The binder, a nanobody, covers a patch of the chaperone modulator CbpM from Micromonosporaceae where helices meet short strands and their connecting loops. This surface mixes hydrophobic and charged side chains with exposed backbone.

Target sequence: MPYTLVRSAKTARLSLDAFAADADVHPELLRRLVNLGLIDPYVDSAGQFWFSPTQLSTLARARRLHDGLGLNYAAVGIVLDLLARIDELEAAVRSGRRPARRSPPWT

Starting nanobody: EVQLVESGGGLVQAGGSLRLFCAASGFTLSDYLMAWLRQAPGKRREWVALIDVRGKATYADSVKDRFTISRDNAKNTVSLQMNSLKPEDTAIYFCARSEFGGLGLWGQGTQVTVSS

Backbone model:
């Protein structure tokens, strides 16, 4: 069976177990990454978590930072937040808009 | 026993504010992603705010910039500050924590009624 492109015709939504299997990670790691905010699940009315196959790249990025820089996953979260802020500031510079003020996550 | 108890609901005029509280007992709230959800009459339950263990909040578009989720790990509570309330915000509000595979451990909820 081909991997993910056949799983859903309109919404590629995977359960936590299925997403973890597709990403080749233990489901308990994925639960921890959700708690740390490194992966944002879609939450249905029953409270169940669903994931899109497009989020595999987000997970892969977090894993590259963890493995490549030796950061624990909490620290990976801080790095990703800083990189996102850098992207926002660079976009604001290109457009001439004043960026929104934010409190740093470490305060 | 492991439980969540919501409080702070009530009747409020449109444009007003209300603060909800969620008290956790039997577990350490600081280890979990926490959420507020709501269910309006005749509608499906919908999440409105999430807060991860690092304190990063995420909001549904319908409440963004009006609601603020906070956690107080020392008191083992989560709160939801609701400002600029609209009649559409009328619902039973539930606190939940992350479980394996989704949100679980629901409280009984607290009723919020916004009159015009």
């Amino acid at each position: 069976m081909p991997y993910t492109l056949v799983r859903s015709a309109k919404t590629a939504r995977l359960s936590l177990d299925a997403f973890a299997a597709d990403a080749d990670v233990h489901p308990e790691l994925l639960r921890r990454l959700v708690n740390l905010g490194l992966i944002d699940p879609y939450v249905d009315s029953a409270g169940q978590f669903w994931f899109s196959p497009t989020q595999l790249s987000t997970l892969a990025r977090a894993r590259r930072l963890h493995d490549g820089l030796g950061l624990n996953y909490a620290a990976v979260g801080i790095v990703l937040d800083l990189l996102a802020r850098i992207d926002e500031l660079e976009a604001a510079v290109r457009s001439g808009r004043r960026p929104a003020r934010r409190s740093p996550p470490w305060t | 026993e492991v439980q969540l108890v919501e409080s702070g609901g009530g009747l409020v005029q449109a444009g007003g504010s209300l603060r909800l509280f969620c008290a956790a007992s039997g577990f350490t709230l600081s280890d979990y992603l926490m959420a507020w959800l709501r269910q309006a009459p005749g509608k499906r339950r919908e999440w409105v705010a999430l807060i991860d263990v690092r304190g990063k909040a995420t909001y549904a578009d319908s409440v963004k910039d009006r609601f603020t989720i906070s956690r107080d790990n020392a008191k083992n509570t989560v709160s939801l500050q609701m400002n600029s309330l609209k009649p559409e915000d009328t619902a039973i509000y539930f606190c939940a924590r992350s479980e394996f595979g989704g949100l679980g451990l629901w409280g009984q909820g607290t009723q919020v009624t916004v009159s015009s």

All structures and binding effects here come from computation rather than measurement. Numbering is sequential along each chain, not by an antibody scheme, and residues belong to the binder unless assigned to the target. Each step mutates the best design so far, called the reference.

Step 1 changes Gly102 to Ile in CDR3, and binding is expected to be far weaker than the reference's. The glycine only grazes target Gly47, Gln48 and Phe49, and the variant has no reliable placement. A branched side chain may not suit the local backbone shape.

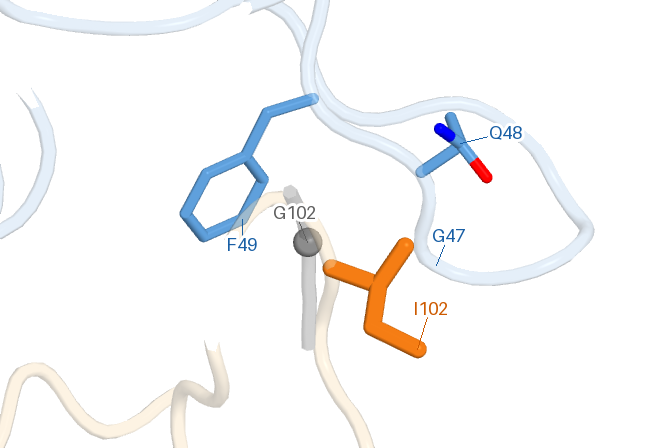
Gly102 to Ile beside target Gly47, Gln48 and Phe49, with the old side chain gray, the new orange and the target blue. In every panel, a dashed line is a polar contact in that particular model; the discussion ignores those that don't recur across predictions.

With Tyr32 to His, Arg54 to Asp, Phe100 to Leu and Gly101 to Thr in step 2, predicted binding worsens sharply. No convincing complex forms. Arg54 makes a salt bridge with target Asp81, so an aspartate there could be repelled, although the mutations are not tested separately.

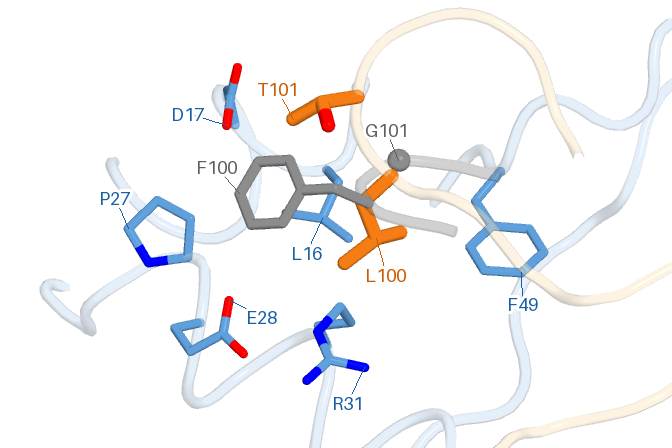
Phe100 to Leu and Gly101 to Thr, overlaid on the earlier pose near target Leu16, Arg31 and Phe49.

Step 3 combines Arg54 to Lys, Lys56 to Gly, Ser98 to Arg and Leu103 to Pro, and loses heavily to the reference on predicted affinity. Its position on the target is uncertain. Among the possible causes, Gly56 cannot reproduce the lysine's hydrogen bond to target Gly37, and proline lacks the amide hydrogen that Leu103 may use to pair with target Gly47.

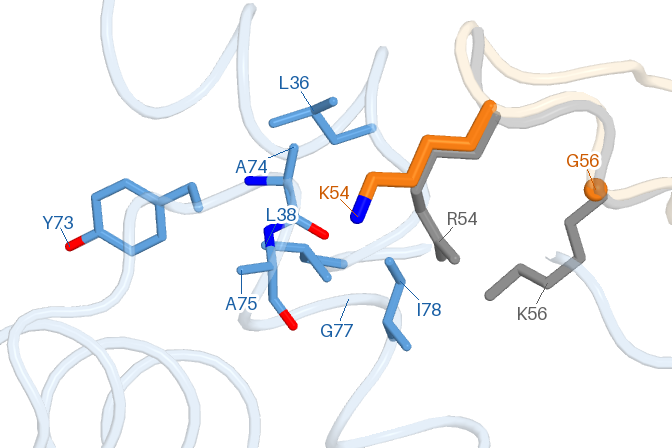
Arg54 to Lys and Lys56 to Gly, overlaid on the earlier pose near target Leu36 and Gly77.

As a result of Phe100 to Asp and Gly102 to Trp in step 4, much computed affinity is lost. Phe100 rests against target Leu16, Pro27 and Arg31, whereas the variant finds no dependable fit. A charge on that partly hydrophobic patch or a bulky ring at 102 could be responsible.

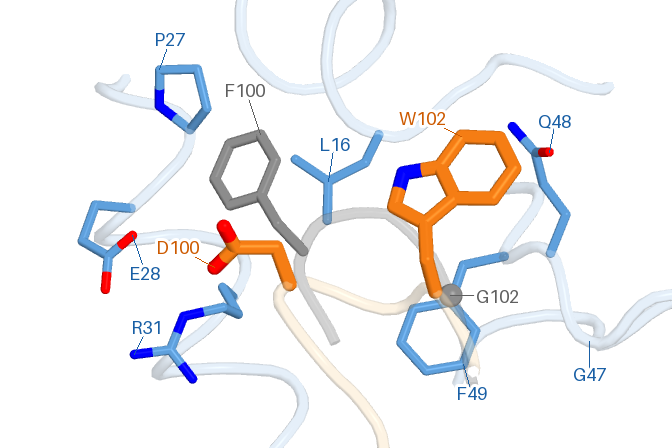
Phe100 to Asp and Gly102 to Trp, overlaid on the earlier pose near target Leu16, Arg31 and Gln48.

Next to the reference, the Val53 to Tyr variant of step 5 is predicted to bind far worse. Val53 in CDR2 lies against target Asn35 and Leu36 and pairs with the Asn35 backbone. The variant cannot be placed with confidence, perhaps because the ring needs too much room.

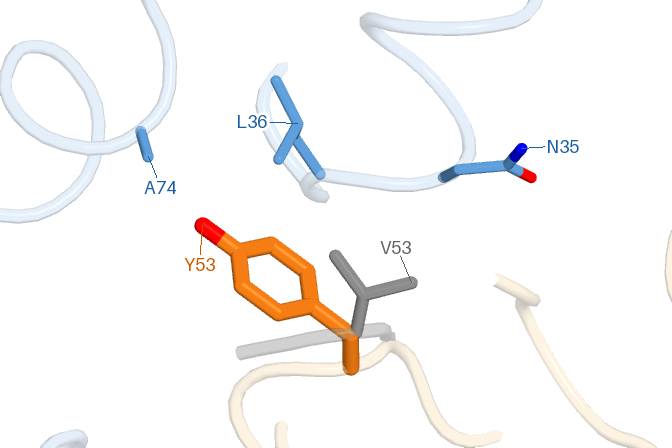
Val53 to Tyr beside target Asn35, Leu36 and Ala74.

For Phe100 to Gly with Gly101 to Ser, step 6, the prediction is that binding is about flat. The ring's packing disappears, but the backbone at 100 now hydrogen-bonds to target Arg31. The backbone at 101 keeps its pairing with target Phe49 and adds a bond to target Gln48. These changes may offset each other, and the starting design remains the reference.

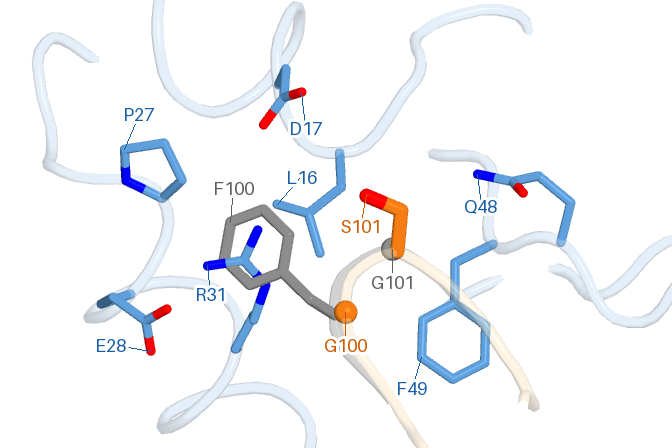
Phe100 to Gly and Gly101 to Ser near target Arg31, Gln48 and Phe49.

For step 7, Gly102 to Phe with Leu103 to Tyr, binding is expected to be much weaker than the reference's. Leu103 nestles among target Val43, Gly47 and Phe49. Adjacent aromatic rings may crowd these strands, though no trustworthy arrangement emerges to confirm it.

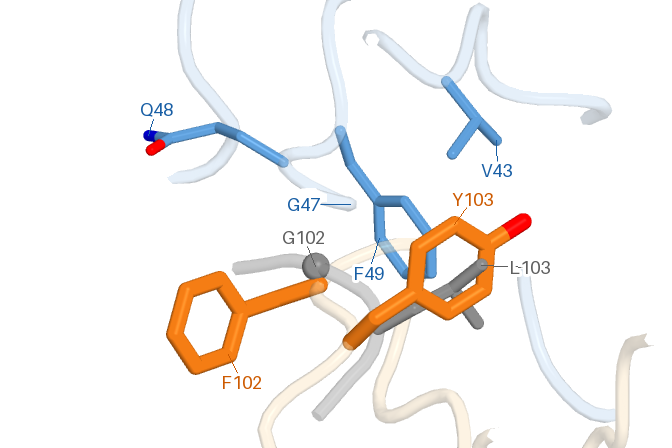
Gly102 to Phe and Leu103 to Tyr, overlaid on the earlier pose near target Val43, Gly47 and Phe49.

With Lys56 to Arg, Ser98 to Gly, Phe100 to Gly and Gly102 to Arg in step 8, modelled binding improves. Arg56 keeps the hydrogen bond to the backbone of target Gly37 and adds a salt bridge with target Asp40, a dual role suited to its broad guanidinium group. Arg102 lies against target Gln48, so size alone does not explain the earlier losses at 102.

The glycines give up Ser98's hydrogen bond to target Asn35 and the packing of both old side chains. No single mutation can be credited, and all four pass into the new reference.

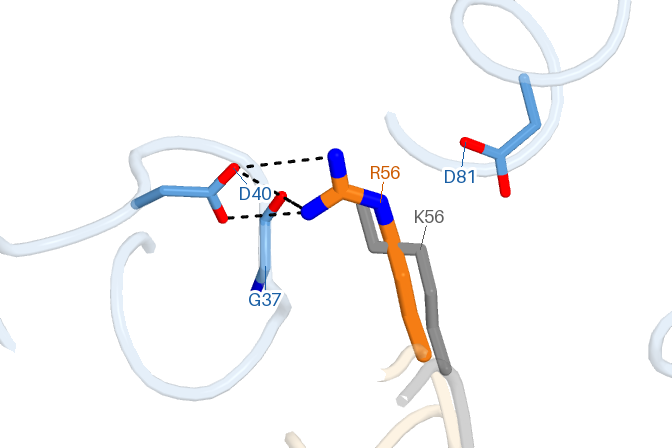
Lys56 to Arg beside target Gly37, Asp40 and Asp81.

Against this reference, step 9, Gly101 to Ser with Gly104 to Asp, wins on predicted affinity. Ser101 retains the backbone bonds to target Gln48 and Phe49 and adds packing against target Leu16. Asp104, like the glycine, makes no lasting target contact, but Glu99 gains a salt bridge with target Arg31. Replacing flexible glycines may steady CDR3, and both mutations are carried forward.

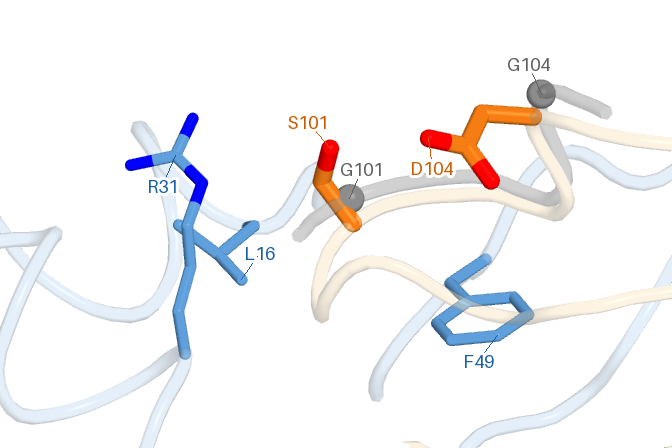
Gly101 to Ser and Gly104 to Asp, with target Leu16, Arg31 and Phe49.

Step 10 introduces Leu33 to Gln, Leu50 to Asn, Ser101 to Ala and Leu103 to Glu, and a great deal of predicted affinity is lost. In the reference, Leu33 touches target Val34 and Asn35, Leu50 meets target Pro41, and Leu103 covers target Val43 and Phe49. Making these leucines polar probably undermines hydrophobic packing, and no clear binding mode remains.

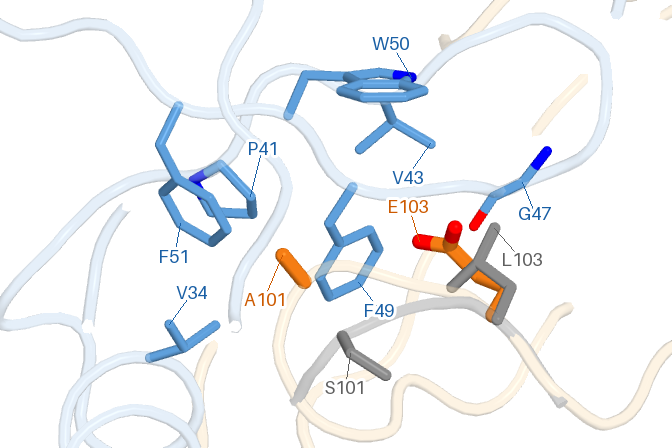
Ser101 to Ala and Leu103 to Glu, overlaid on the earlier pose near target Val43, Gly47 and Phe49.

The step 11 variant, with Arg56 to Tyr, Gly98 to Asp, Gly100 to Gln and Arg102 to Lys, is computed to bind far worse than the reference. Its placement is unresolved. Tyrosine cannot keep the salt bridge with target Asp40, and new side chains at 98 and 100 may fit poorly where the glycines skim target Asn35 and Phe49.

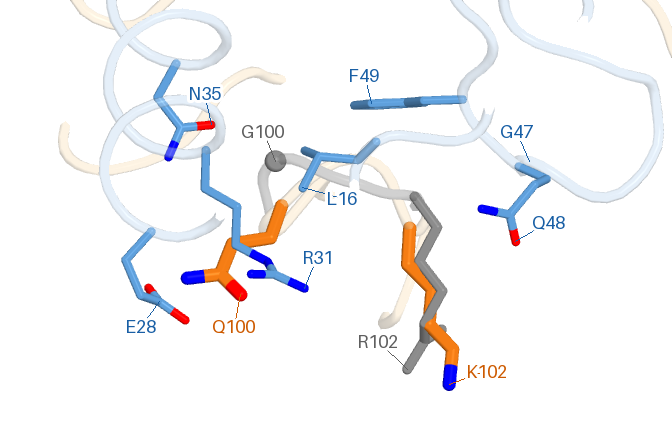
Gly100 to Gln and Arg102 to Lys, overlaid on the earlier pose near target Arg31, Asn35 and Gln48.

The prediction for Leu103 to Gly, step 12, is that binding is sharply down. Glycine removes the side chain that meets target Val43, Gly47 and Phe49, and the complex is no longer well defined. This lone mutation suggests that the leucine anchors CDR3.

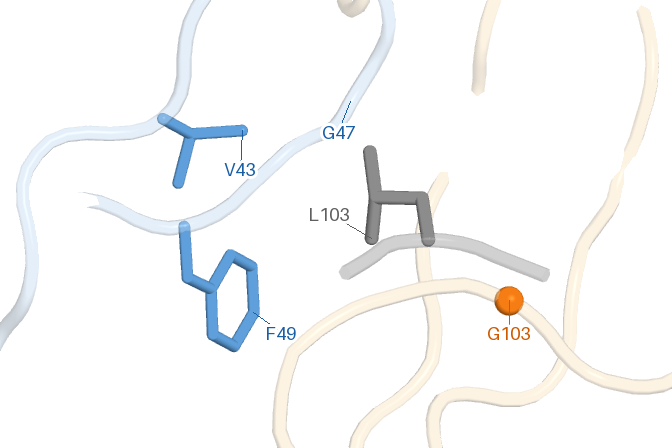
Leu103 to Gly beside target Val43, Gly47 and Phe49.

For Leu50 to Lys in step 13, expected binding is roughly on par with the reference's. Lysine still touches target Pro41, and adds a hydrogen bond to its backbone and a salt bridge with target Asp40. Neighbouring contacts rearrange, however, and Val53 loses its backbone pairing with target Asn35, possibly cancelling the gain. Leu50 stays.

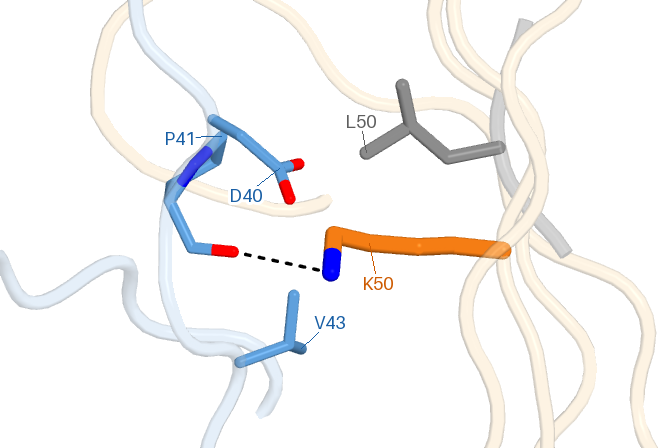
Leu50 to Lys beside target Asp40, Pro41 and Val43.

With Ser101 to Leu in step 14, computed binding worsens greatly. Leucine still meets target Leu16 and pairs with target Phe49, but the backbone bond to target Gln48 goes. The binder shifts and loses contacts at Leu33, Leu50 and Asp52, suggesting that leucine is too large here.

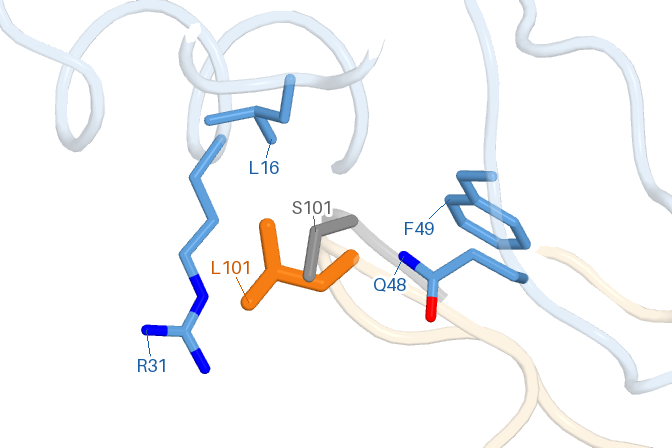
Ser101 to Leu beside target Leu16, Gln48 and Phe49.

Step 15 makes Asp52 to Tyr, Arg56 to Lys, Thr58 to Ser and Leu103 to Arg, and loses by a wide margin on modelled affinity. The binder moves, bringing Tyr52 against target Val34 and Asn35. Lys56 does not keep the salt bridge with target Asp40, and Arg103 merely brushes target Ala46 and Gly47. New contacts from framework Trp47 apparently do not compensate.

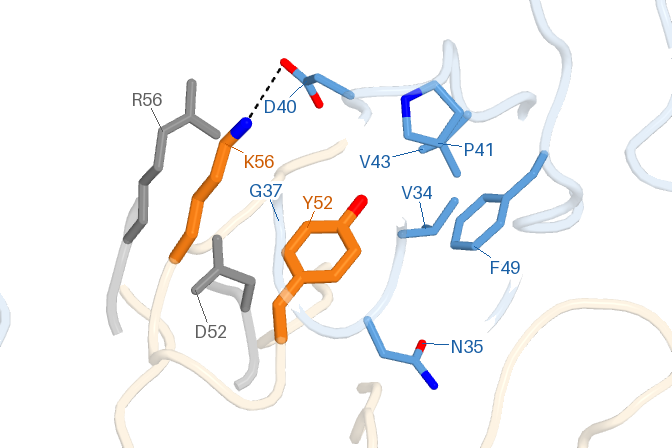
Asp52 to Tyr and Arg56 to Lys near target Val34, Asn35 and Asp40.

As a result of Leu103 to Tyr alone, step 16, predicted affinity is lost. Tyrosine still lies against target Gly47 and Phe49, but leaves target Val43 and trades backbone pairing with Gly47 for a side-chain hydrogen bond as the binder shifts. The penalty is milder than with glycine, plausibly because some packing survives.

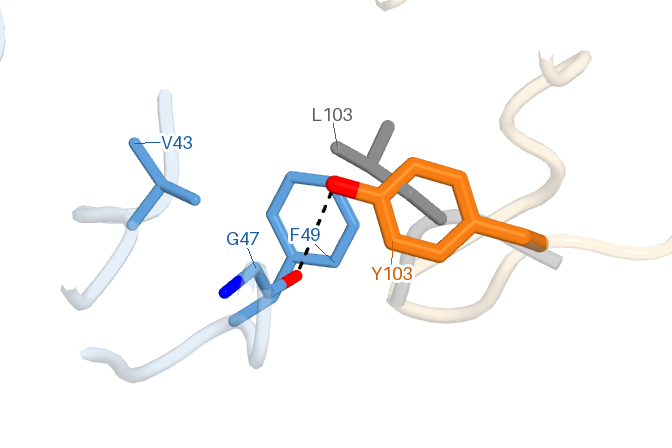
Leu103 to Tyr beside target Val43, Gly47 and Phe49.

Next to the reference, the step 17 variant, with Arg54 to Lys, Gly100 to Ser, Arg102 to His and Leu103 to Met, is predicted to bind much worse. The mutated residues explain little, since Lys54 still pairs with target Asp81, Ser100 meets target Arg31, and His102 and Met103 keep the old contacts. Elsewhere, Asp52 comes close to target Asp40, and repulsion between the carboxylates may contribute.

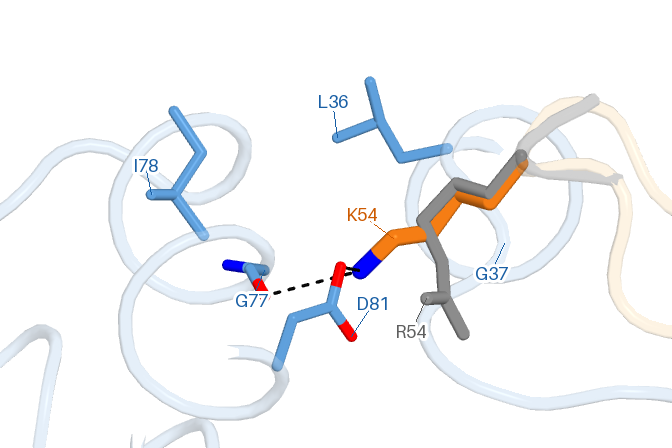
Arg54 to Lys near target Gly77 and Asp81, with the old binder overlaid on the new pose.

For Asp52 to Asn, step 18, the prediction is that binding is up. The aspartate rests against target Leu36 and Gly37, whereas asparagine hydrogen-bonds to the Gly37 backbone and to target Asp40. A neutral amide of similar size can donate hydrogen bonds, which probably suits this acidic neighbourhood. Val53 lets go of target Asn35, and Leu33 moves from target Val34 to Pro41 and Phe49. This variant becomes the reference.

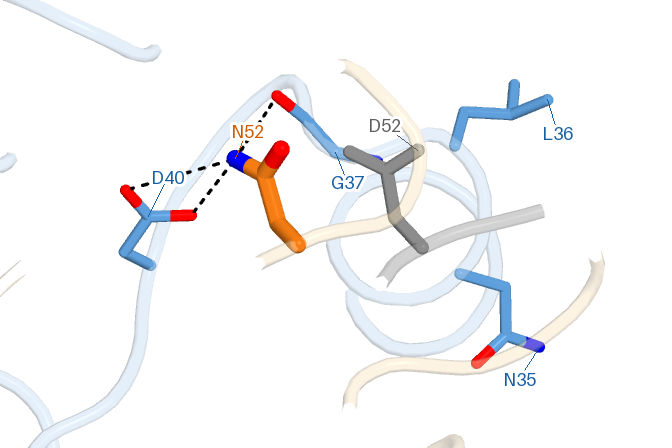
Asp52 to Asn beside target Leu36, Gly37 and Asp40.

For step 19, with Leu29 to Glu, Asp31 to Phe, Asn52 to Thr and Arg102 to Gly, binding is expected to be far weaker than the reference's. Thr52 touches target Gly37 but loses the asparagine's hydrogen bonds, and Gly102 only skims target Gln48. Positions 29 and 31 make no persistent target contact before or after, though they could act indirectly through CDR1.

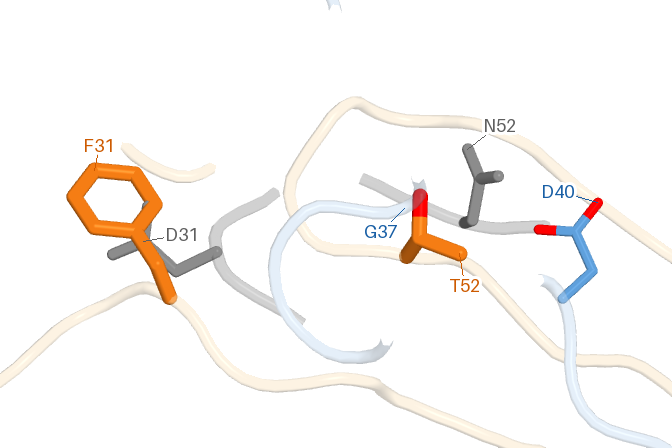
Asn52 to Thr and Asp31 to Phe, with target Gly37 and Asp40.

The best design overall is that of step 18, predicted to bind far better than the start, with a confidently modelled interface. It carries Asp52 to Asn, Lys56 to Arg, Ser98 to Gly, Phe100 to Gly, Gly101 to Ser, Gly102 to Arg and Gly104 to Asp.

Final nanobody: EVQLVESGGGLVQAGGSLRLFCAASGFTLSDYLMAWLRQAPGKRREWVALINVRGRATYADSVKDRFTISRDNAKNTVSLQMNSLKPEDTAIYFCARGEGSRLDLWGQGTQVTVSS

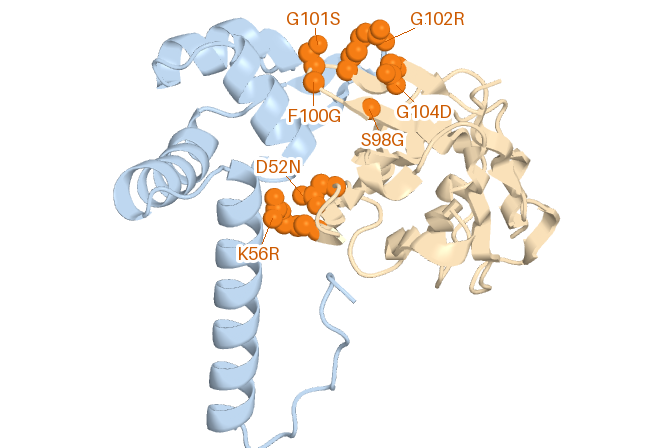
The final complex, with the target pale blue, the binder pale orange and the changed side chains as orange spheres.

In CDR2, the predictions favor positive charges and hydrogen-bond donors: Arg54 facing target Asp81, and Asn52 and Arg56 facing target Gly37 and Asp40. In CDR3 they favor Leu103 against target Val43 and Phe49, and a small residue such as Ser101 pairing with the Phe49 backbone. Arg102 against target Gln48, glycines at 98 and 100, and Asp104 are supported only in combination, while Leu33, Trp47 and Val53 supply further packing. The predictions disfavor an acid at 52, tyrosine at 53, leucine at 101, isoleucine at 102, and every tested variant that replaces Leu103.